Researcher: The target is a fluoroacetyl-CoA-specific thioesterase-like domain-containing protein from Marinilabiliaceae: MDTQLKPGLHLSKKFNISENDLASTLQTSKVPFAATPSLIILMERVICEMISTHVPETYTSVSAEINIKHLIPVAAGDQVSCSVHLKFVEDTKLFFDFVIFNLEEDVVAIGAHERVLVETDTY

The starting binder is a nanobody: QVQLVESGGGMVQPGGSLRLSCAASGFTVRDNHMSWVRRAPGKGPEWVSTIFNRRGFTSYAESVEGRFTISRDNAKNTLYLQMNSLKPEDTALYYCAKGFDFSGGSSLSYWGQGTQVTVSS

This is the structural model for those sequences.
């Protein structure tokens, strides 16, 4: 598979947490803080953006593994930064590290993510 | 005044080990992300490793994982990089930095003078 995905690629993006991202809104908890699934969505979006600029349009990726430690709550109206890093490539398997920070630069969440490149038409 | 002083570099044969130290002053190492970044001859800065603030989670570049270990001694306000199984490709000027960025050149607050590591037969 011809791609421009090389170990060492990185990307960082900032996001504002909205009411729609809260665990109380998504019914994953009663607390009015960003849900763990909402942080996962942000992380996957950053990784998908990185992948999309390094592969042909006939390819996409699917999630194979998510490993996350959710350490600190984030309220609606607060900003987070998500940094992702392509750690290694094994054939069609892509392995990432990620870290999410709040405005105080504390680690909100940290973990790893595995994706698999697939041809869009055959999935 | 923020200061970072790297030490512990030297010449070593392939397969050898070195331990780098970074003495910090003007801030508390435990309360900050702390990174090692290296610059090989003719190359730009390369992020090597980070120990994150407070809880001390760590992350490593693929090229060094399993061989290098970042650590800190909060009582001495000092950062370390234990480098094992050294390769010629590890030859570089090593800097410690306050902060974190996967880009390798943007550990943003302060760079010390660096300490040279040379791995050759």
């Amino acid at each position: 598979m011809d791609t421009q995905l090389k170990p060492g690629l990185h990307l960082s993006k900032k996001f504002n947490i909205s009411e729609n991202d809260l665990a109380s809104t998504l019914q994953t908890s009663k607390v009015p803080f960003a849900a763990t699934p909402s942080l996962i969505i942000l992380m996957e979006r950053v990784i998908c953006e990185m992948i999309s600029t390094h592969v042909p349009e006939t390819y996409t990726s699917v999630s194979a593994e998510i490993n996350i430690k959710h350490l600190i709550p984030v309220a609606a109206g607060d900003q987070v930064s998500c940094s992702v890093h392509l750690k290694f490539v094994e054939d069609t398997k892509l392995f990432f590290d990620f870290v999410i920070f709040n405005l105080e630069e504390d680690v909100v969440a940290i973990g790893a993510h595995e994706r698999v490149l697939v041809e869009t038409d055959t999935y | 005044q923020v200061q970072l002083v790297e030490s512990g570099g030297g010449m070593v044969q392939p397969g050898g080990s070195l331990r780098l130290s970074c003495a910090a002053s003007g801030f508390t190492v435990r309360d900050n992300h702390m990174s090692w970044v290296r610059r090989a001859p003719g190359k730009g800065p390369e992020w090597v490793s980070t120990i994150f603030n407070r809880r001390g989670f760590t992350s490593y570049a693929e090229s060094v994982e399993g061989r290098f270990t970042i650590s800190r001694d909060n009582a001495k306000n000092t950062l370390y990089l234990q480098m094992n199984s050294l390769k010629p490709e590890d030859t570089a000027l090593y800097y410690c930095a306050k902060g974190f960025d996967f880009s390798g050149g943007s550990s943003l607050s302060y760079w010390g003078q660096g300490t040279q590591v040379t791995v050759s037969s």

Where does it sit?

Modeller: On a patch of target strands and adjoining loops. In the binder's CDR3, F102 lies against target H10, S83, V84 and H85. Binder H33, F52 and F100 gather around target F101, CDR2 reaches target L71 and D106, and the framework meets target K87. Numbering is sequential along each chain, with no antibody scheme. Every structure and outcome here comes from computation rather than experiment.

Researcher: With that design as the reference, what do F102L and S103N in CDR3 do?

Modeller: The variant is disfavored by the calculation. Binder F102 covers target strand residues and S103 touches target H10, but their replacements cannot be placed reliably. Leucine may cover too little surface, though the two swaps are not separated.

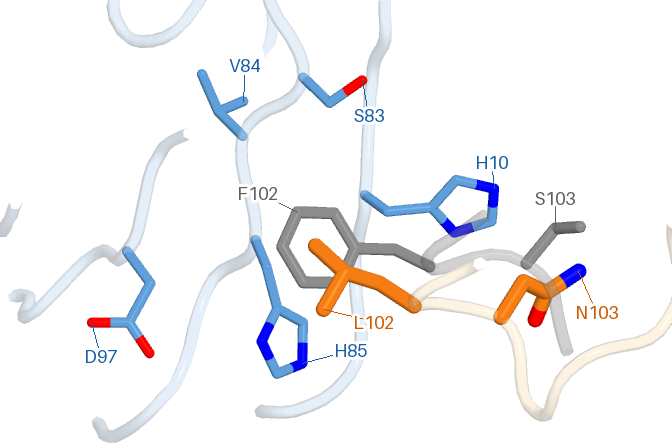
F102L and S103N near target H10, S83, V84, H85 and D97, with old side chains gray, new ones orange and target residues blue. Each close-up shows one of several predicted models, with close polar atoms joined by dashes; a bond that most other predictions lack is treated as absent in the text.

Researcher: And N53S in CDR2 with F102Q?

Modeller: The calculation disfavors this pair. In the reference, binder N53 hydrogen-bonds to target D106. Serine has less reach, and glutamine replaces an aromatic face with a polar amide. Either could matter, but the variant has no dependable pose to check.

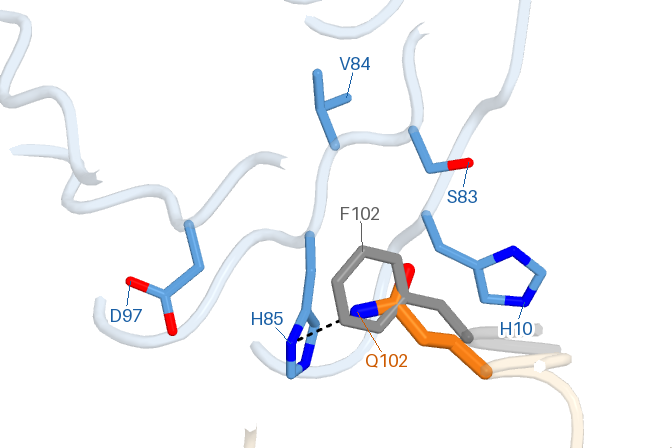
F102Q beside target H10, S83, V84, H85 and D97.

Researcher: What about H33R in CDR1 with S59H in CDR2?

Modeller: It is disfavored too. Binder H33 rests on target F101 and hydrogen-bonds to the backbone of target E105, while binder S59 only grazes target D97. The new contacts are uncertain, but a long arginine may struggle to do both of histidine's jobs.

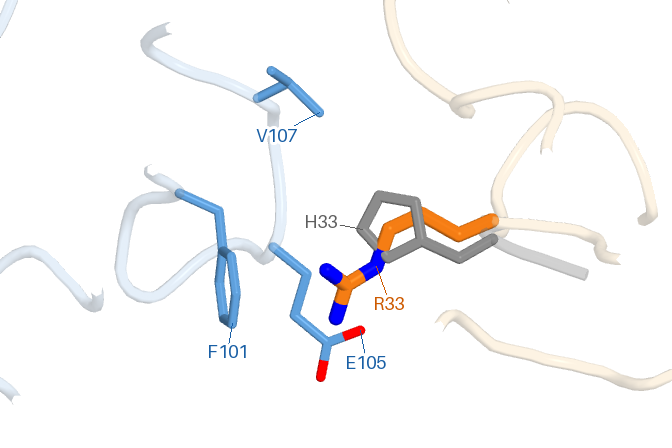
H33R with target F101, E105 and V107.

Researcher: How does F102W fare alone?

Modeller: It is strongly favored by the calculation and becomes the reference. Tryptophan keeps target S83, V84 and H85, gives up H10, and extends to D97, F98 and V99. Its larger double ring probably suits this surface by spanning two strands. Hydrogen bonds also appear from binder R55 to the target L71 backbone, and from the binder Y60 backbone to target K87.

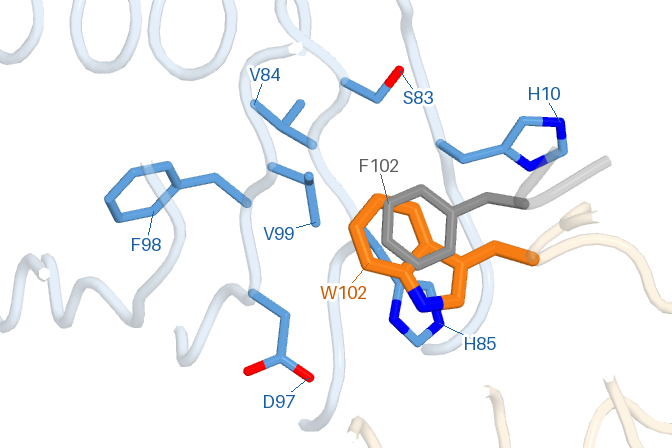
F102W among target H10, S83, V84, H85, D97, F98 and V99.

Researcher: What happens with R55F in CDR2 and S103R?

Modeller: That variant is strongly disfavored. Binder R55 both touches and hydrogen-bonds to target L71, and binder S103 meets target H10. Phenylalanine's side chain cannot donate that bond, and arginine may be too bulky at 103, but no trustworthy pose supports either explanation.

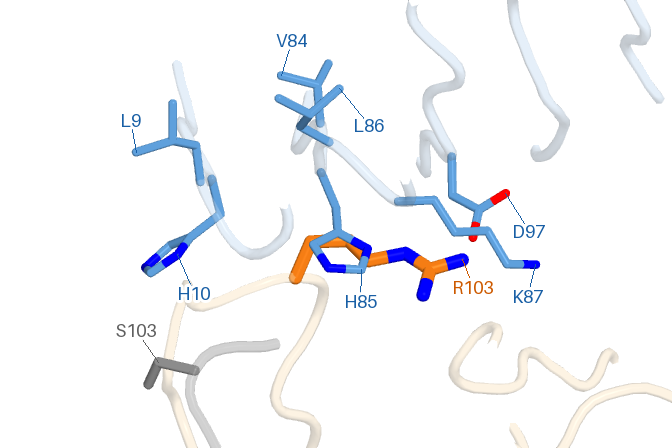
S103R laid onto the earlier design's pose, with target L9, H10, V84, H85, L86, K87 and D97.

Researcher: And R55D by itself?

Modeller: The calculation disfavors it by a large margin. Aspartate scarcely reaches target L71 and loses the backbone bond. Binder N53 also loses its hydrogen bonds to target D106 and the E105 backbone, suggesting that a short, acidic side chain here unsettles neighboring parts of CDR2.

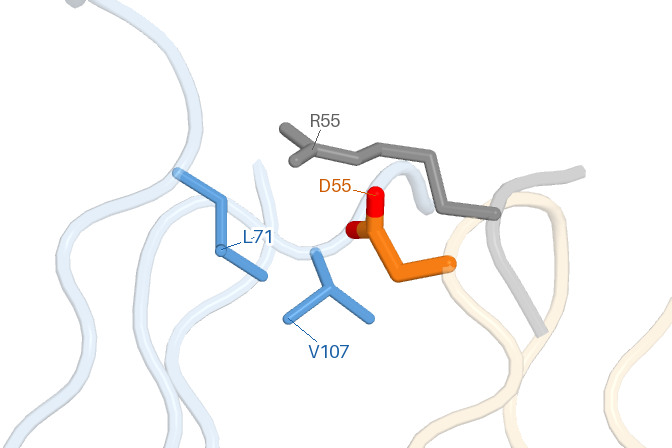
R55D with target L71 and V107.

Researcher: What of H33Y with R55H?

Modeller: This is also strongly disfavored. It alters both the residue holding target F101 and E105 and the one holding target L71. With the variant's placement unresolved, the contacts cannot say which swap costs more.

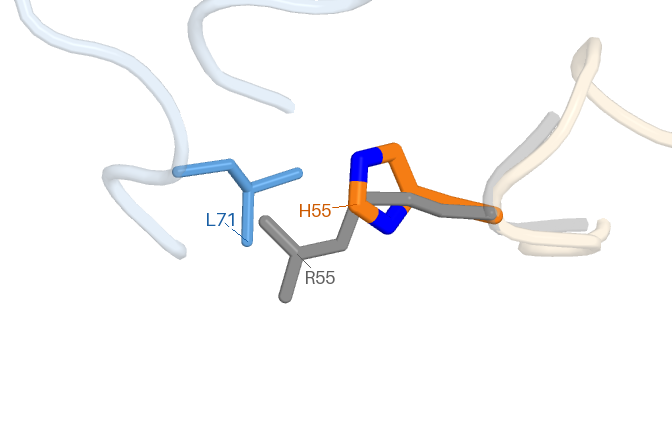
R55H superimposed on the earlier design's pose, beside target L71.

Researcher: What does S103D do?

Modeller: The calculation is essentially indifferent, so serine stays. Aspartate touches target H10 just as serine does. Next door, binder W102 trades packing against target S83 for a hydrogen bond to it, and loses target F98. A small acidic residue seems tolerated at 103.

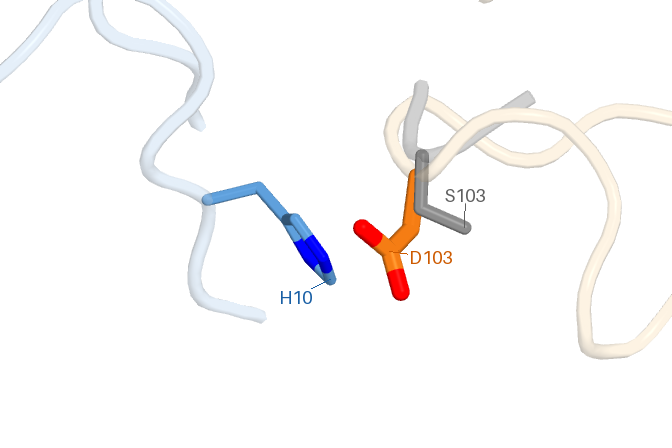
S103D next to target H10.

Researcher: How about R55K with F100Y in CDR3?

Modeller: Together they are disfavored. Tyrosine keeps target F101 and adds S83 and V99, but lysine only brushes target L71, without arginine's hydrogen bond. Binder F57 gains target K69, while binder Y60 loses its bond to target K87 and binder W102 loses target V99. Tyrosine may compete with tryptophan for that valine, though neither swap is isolated.

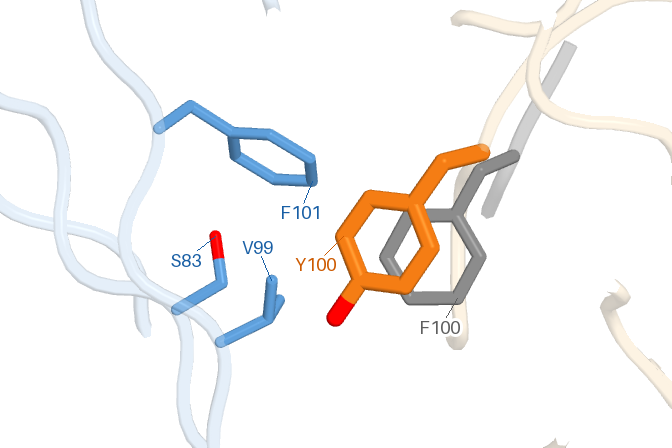
F100Y with target S83, V99 and F101.

Researcher: And W102Y?

Modeller: Tyrosine is disfavored by the calculation. It contacts target H10, S83, V84 and H85, as phenylalanine does, and misses D97, F98 and V99. Binder F57 picks up target K69, and binder N53 loses its bond to the target E105 backbone. A single aromatic ring appears too small to span both strands.

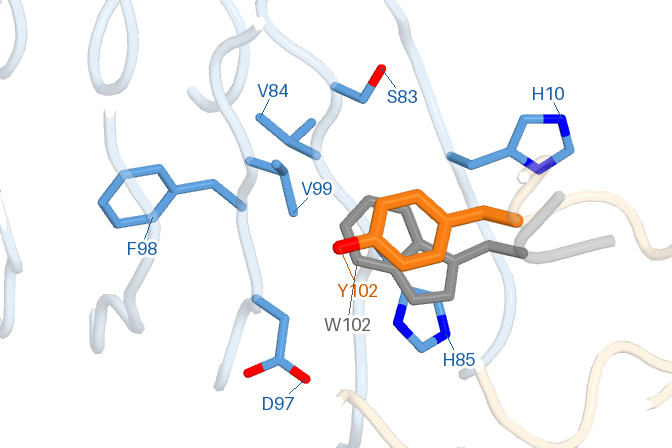
W102Y against target H10, S83, V84, H85, D97, F98 and V99.

Researcher: What comes of H33K with N53H?

Modeller: The calculation strongly disfavors them. In the reference, both binder residues hydrogen-bond to the target E105 backbone, and N53 also bonds to target D106. Changing both may undo the hold on that loop, although the new arrangement is too uncertain to tell.

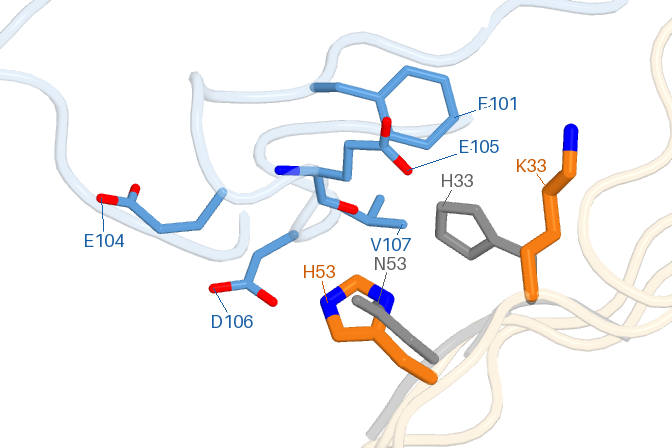
N53H and H33K laid onto the earlier design's pose, with target F101, E104, E105, D106 and V107.

Researcher: What about R54K and F57P, both in CDR2?

Modeller: The pair is favored, and both swaps join W102 in the reference. Lysine keeps the salt bridge to target D106 and also packs against it. Binder F57 touches only target L71, whereas proline adds V107 and I110. The backbone bonds from binder N53 to target E105 and from binder R55 to target L71 disappear, so neither seems indispensable. A compact ring nestling among aliphatic side chains may compensate, but the credit belongs to the pair.

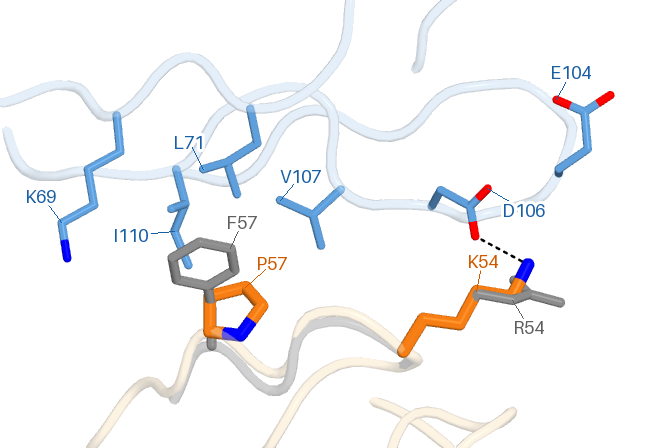
F57P and R54K with target K69, L71, E104, D106, V107 and I110.

Researcher: And H33Y with F52Y in CDR2?

Modeller: That combination is heavily disfavored. Binder F52 sits in a hydrophobic patch of target V99, F101, V107 and I110, and binder H33 shares target F101. An added hydroxyl at 52 may be costly to bury, and a larger ring at 33 may crowd the site. No reliable pose settles this.

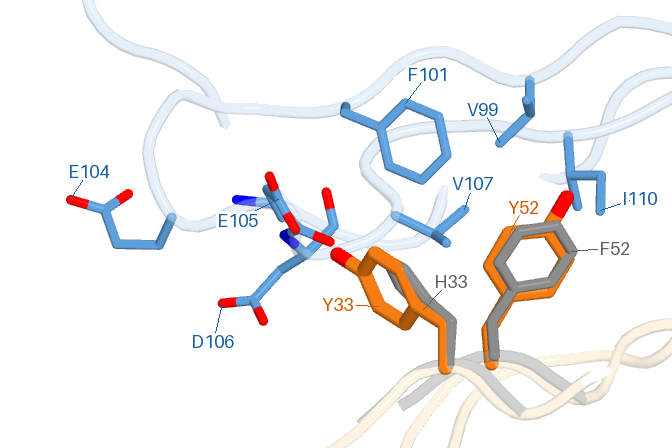
F52Y and H33Y superimposed on the earlier design's pose, with target V99, F101, E104, E105, D106, V107 and I110.

Researcher: How do N53R and S103V fare?

Modeller: The calculation favors them, and both carry forward. Where asparagine hydrogen-bonds to target D106, arginine forms a salt bridge with it, lies along E105 and D106, and bonds to the E104 backbone. A long, positive side chain plausibly suits this acidic loop, although binder K54 loses its own salt bridge. Valine keeps the contact with target H10 and may contribute too. Meanwhile binder W102 gains a hydrogen bond to target S83, and binder F100 loses a contact with target V99.

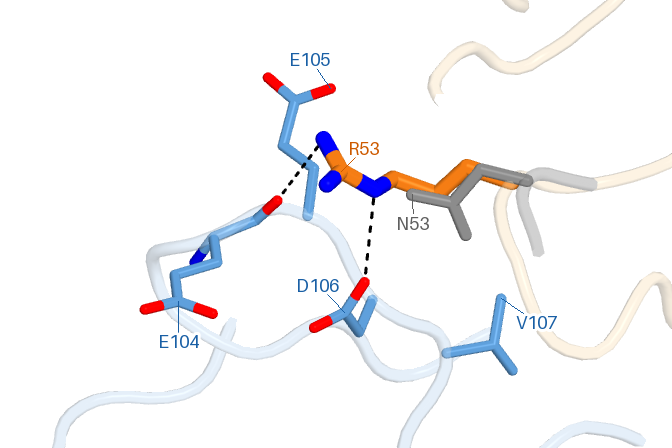
N53R beside target E104, E105, D106 and V107.

Researcher: What about K54R with W102H?

Modeller: This variant is strongly disfavored by the calculation. Arginine restores a salt bridge to target D106, which lysine now hardly reaches. But histidine retains only target H85 and D97, losing H10, V84, F98, V99 and the bond to S83. Binder V103 also loses target H10. The shrunken CDR3 footprint probably outweighs the recovered charge pair.

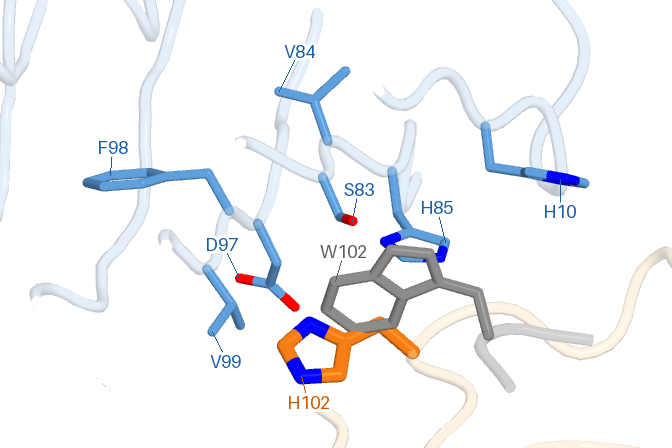
W102H among target H10, S83, V84, H85, D97, F98 and V99.

Researcher: Which design comes out best overall?

Modeller: The one carrying N53R, R54K, F57P, F102W and S103V: QVQLVESGGGMVQPGGSLRLSCAASGFTVRDNHMSWVRRAPGKGPEWVSTIFRKRGPTSYAESVEGRFTISRDNAKNTLYLQMNSLKPEDTALYYCAKGFDWVGGSSLSYWGQGTQVTVSS

It is strongly favored over the start, and its interface is predicted with confidence.

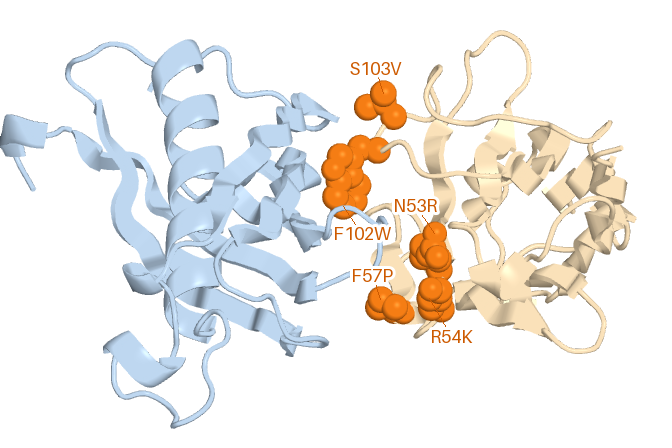
The whole final complex, with the target pale blue, the binder pale orange and side chains that differ from the start as orange spheres.

Researcher: So what does this target want from a binder?

Modeller: Most clearly, the predictions favor tryptophan at binder position 102, broad enough to cover the target strands bearing H85 and V99. They also favor a CDR2 with arginine at 53 facing the acidic target loop from E104 to D106, lysine at 54, and proline at 57 against target L71, V107 and I110. Those swaps come from paired changes, so their individual worth is uncertain. Position 103 accommodates serine, aspartate or valine beside target H10.

The favored designs keep binder H33, F52 and F100 around target F101, along with framework contacts to target K87, including a salt bridge from binder E65. They also keep binder R55, which ends up against target I72.

The predictions argue against smaller side chains at 102 and aspartate at 55. Every other variant replacing binder H33, F52 or R55 is disfavored as well, though each includes a second swap that may share the blame.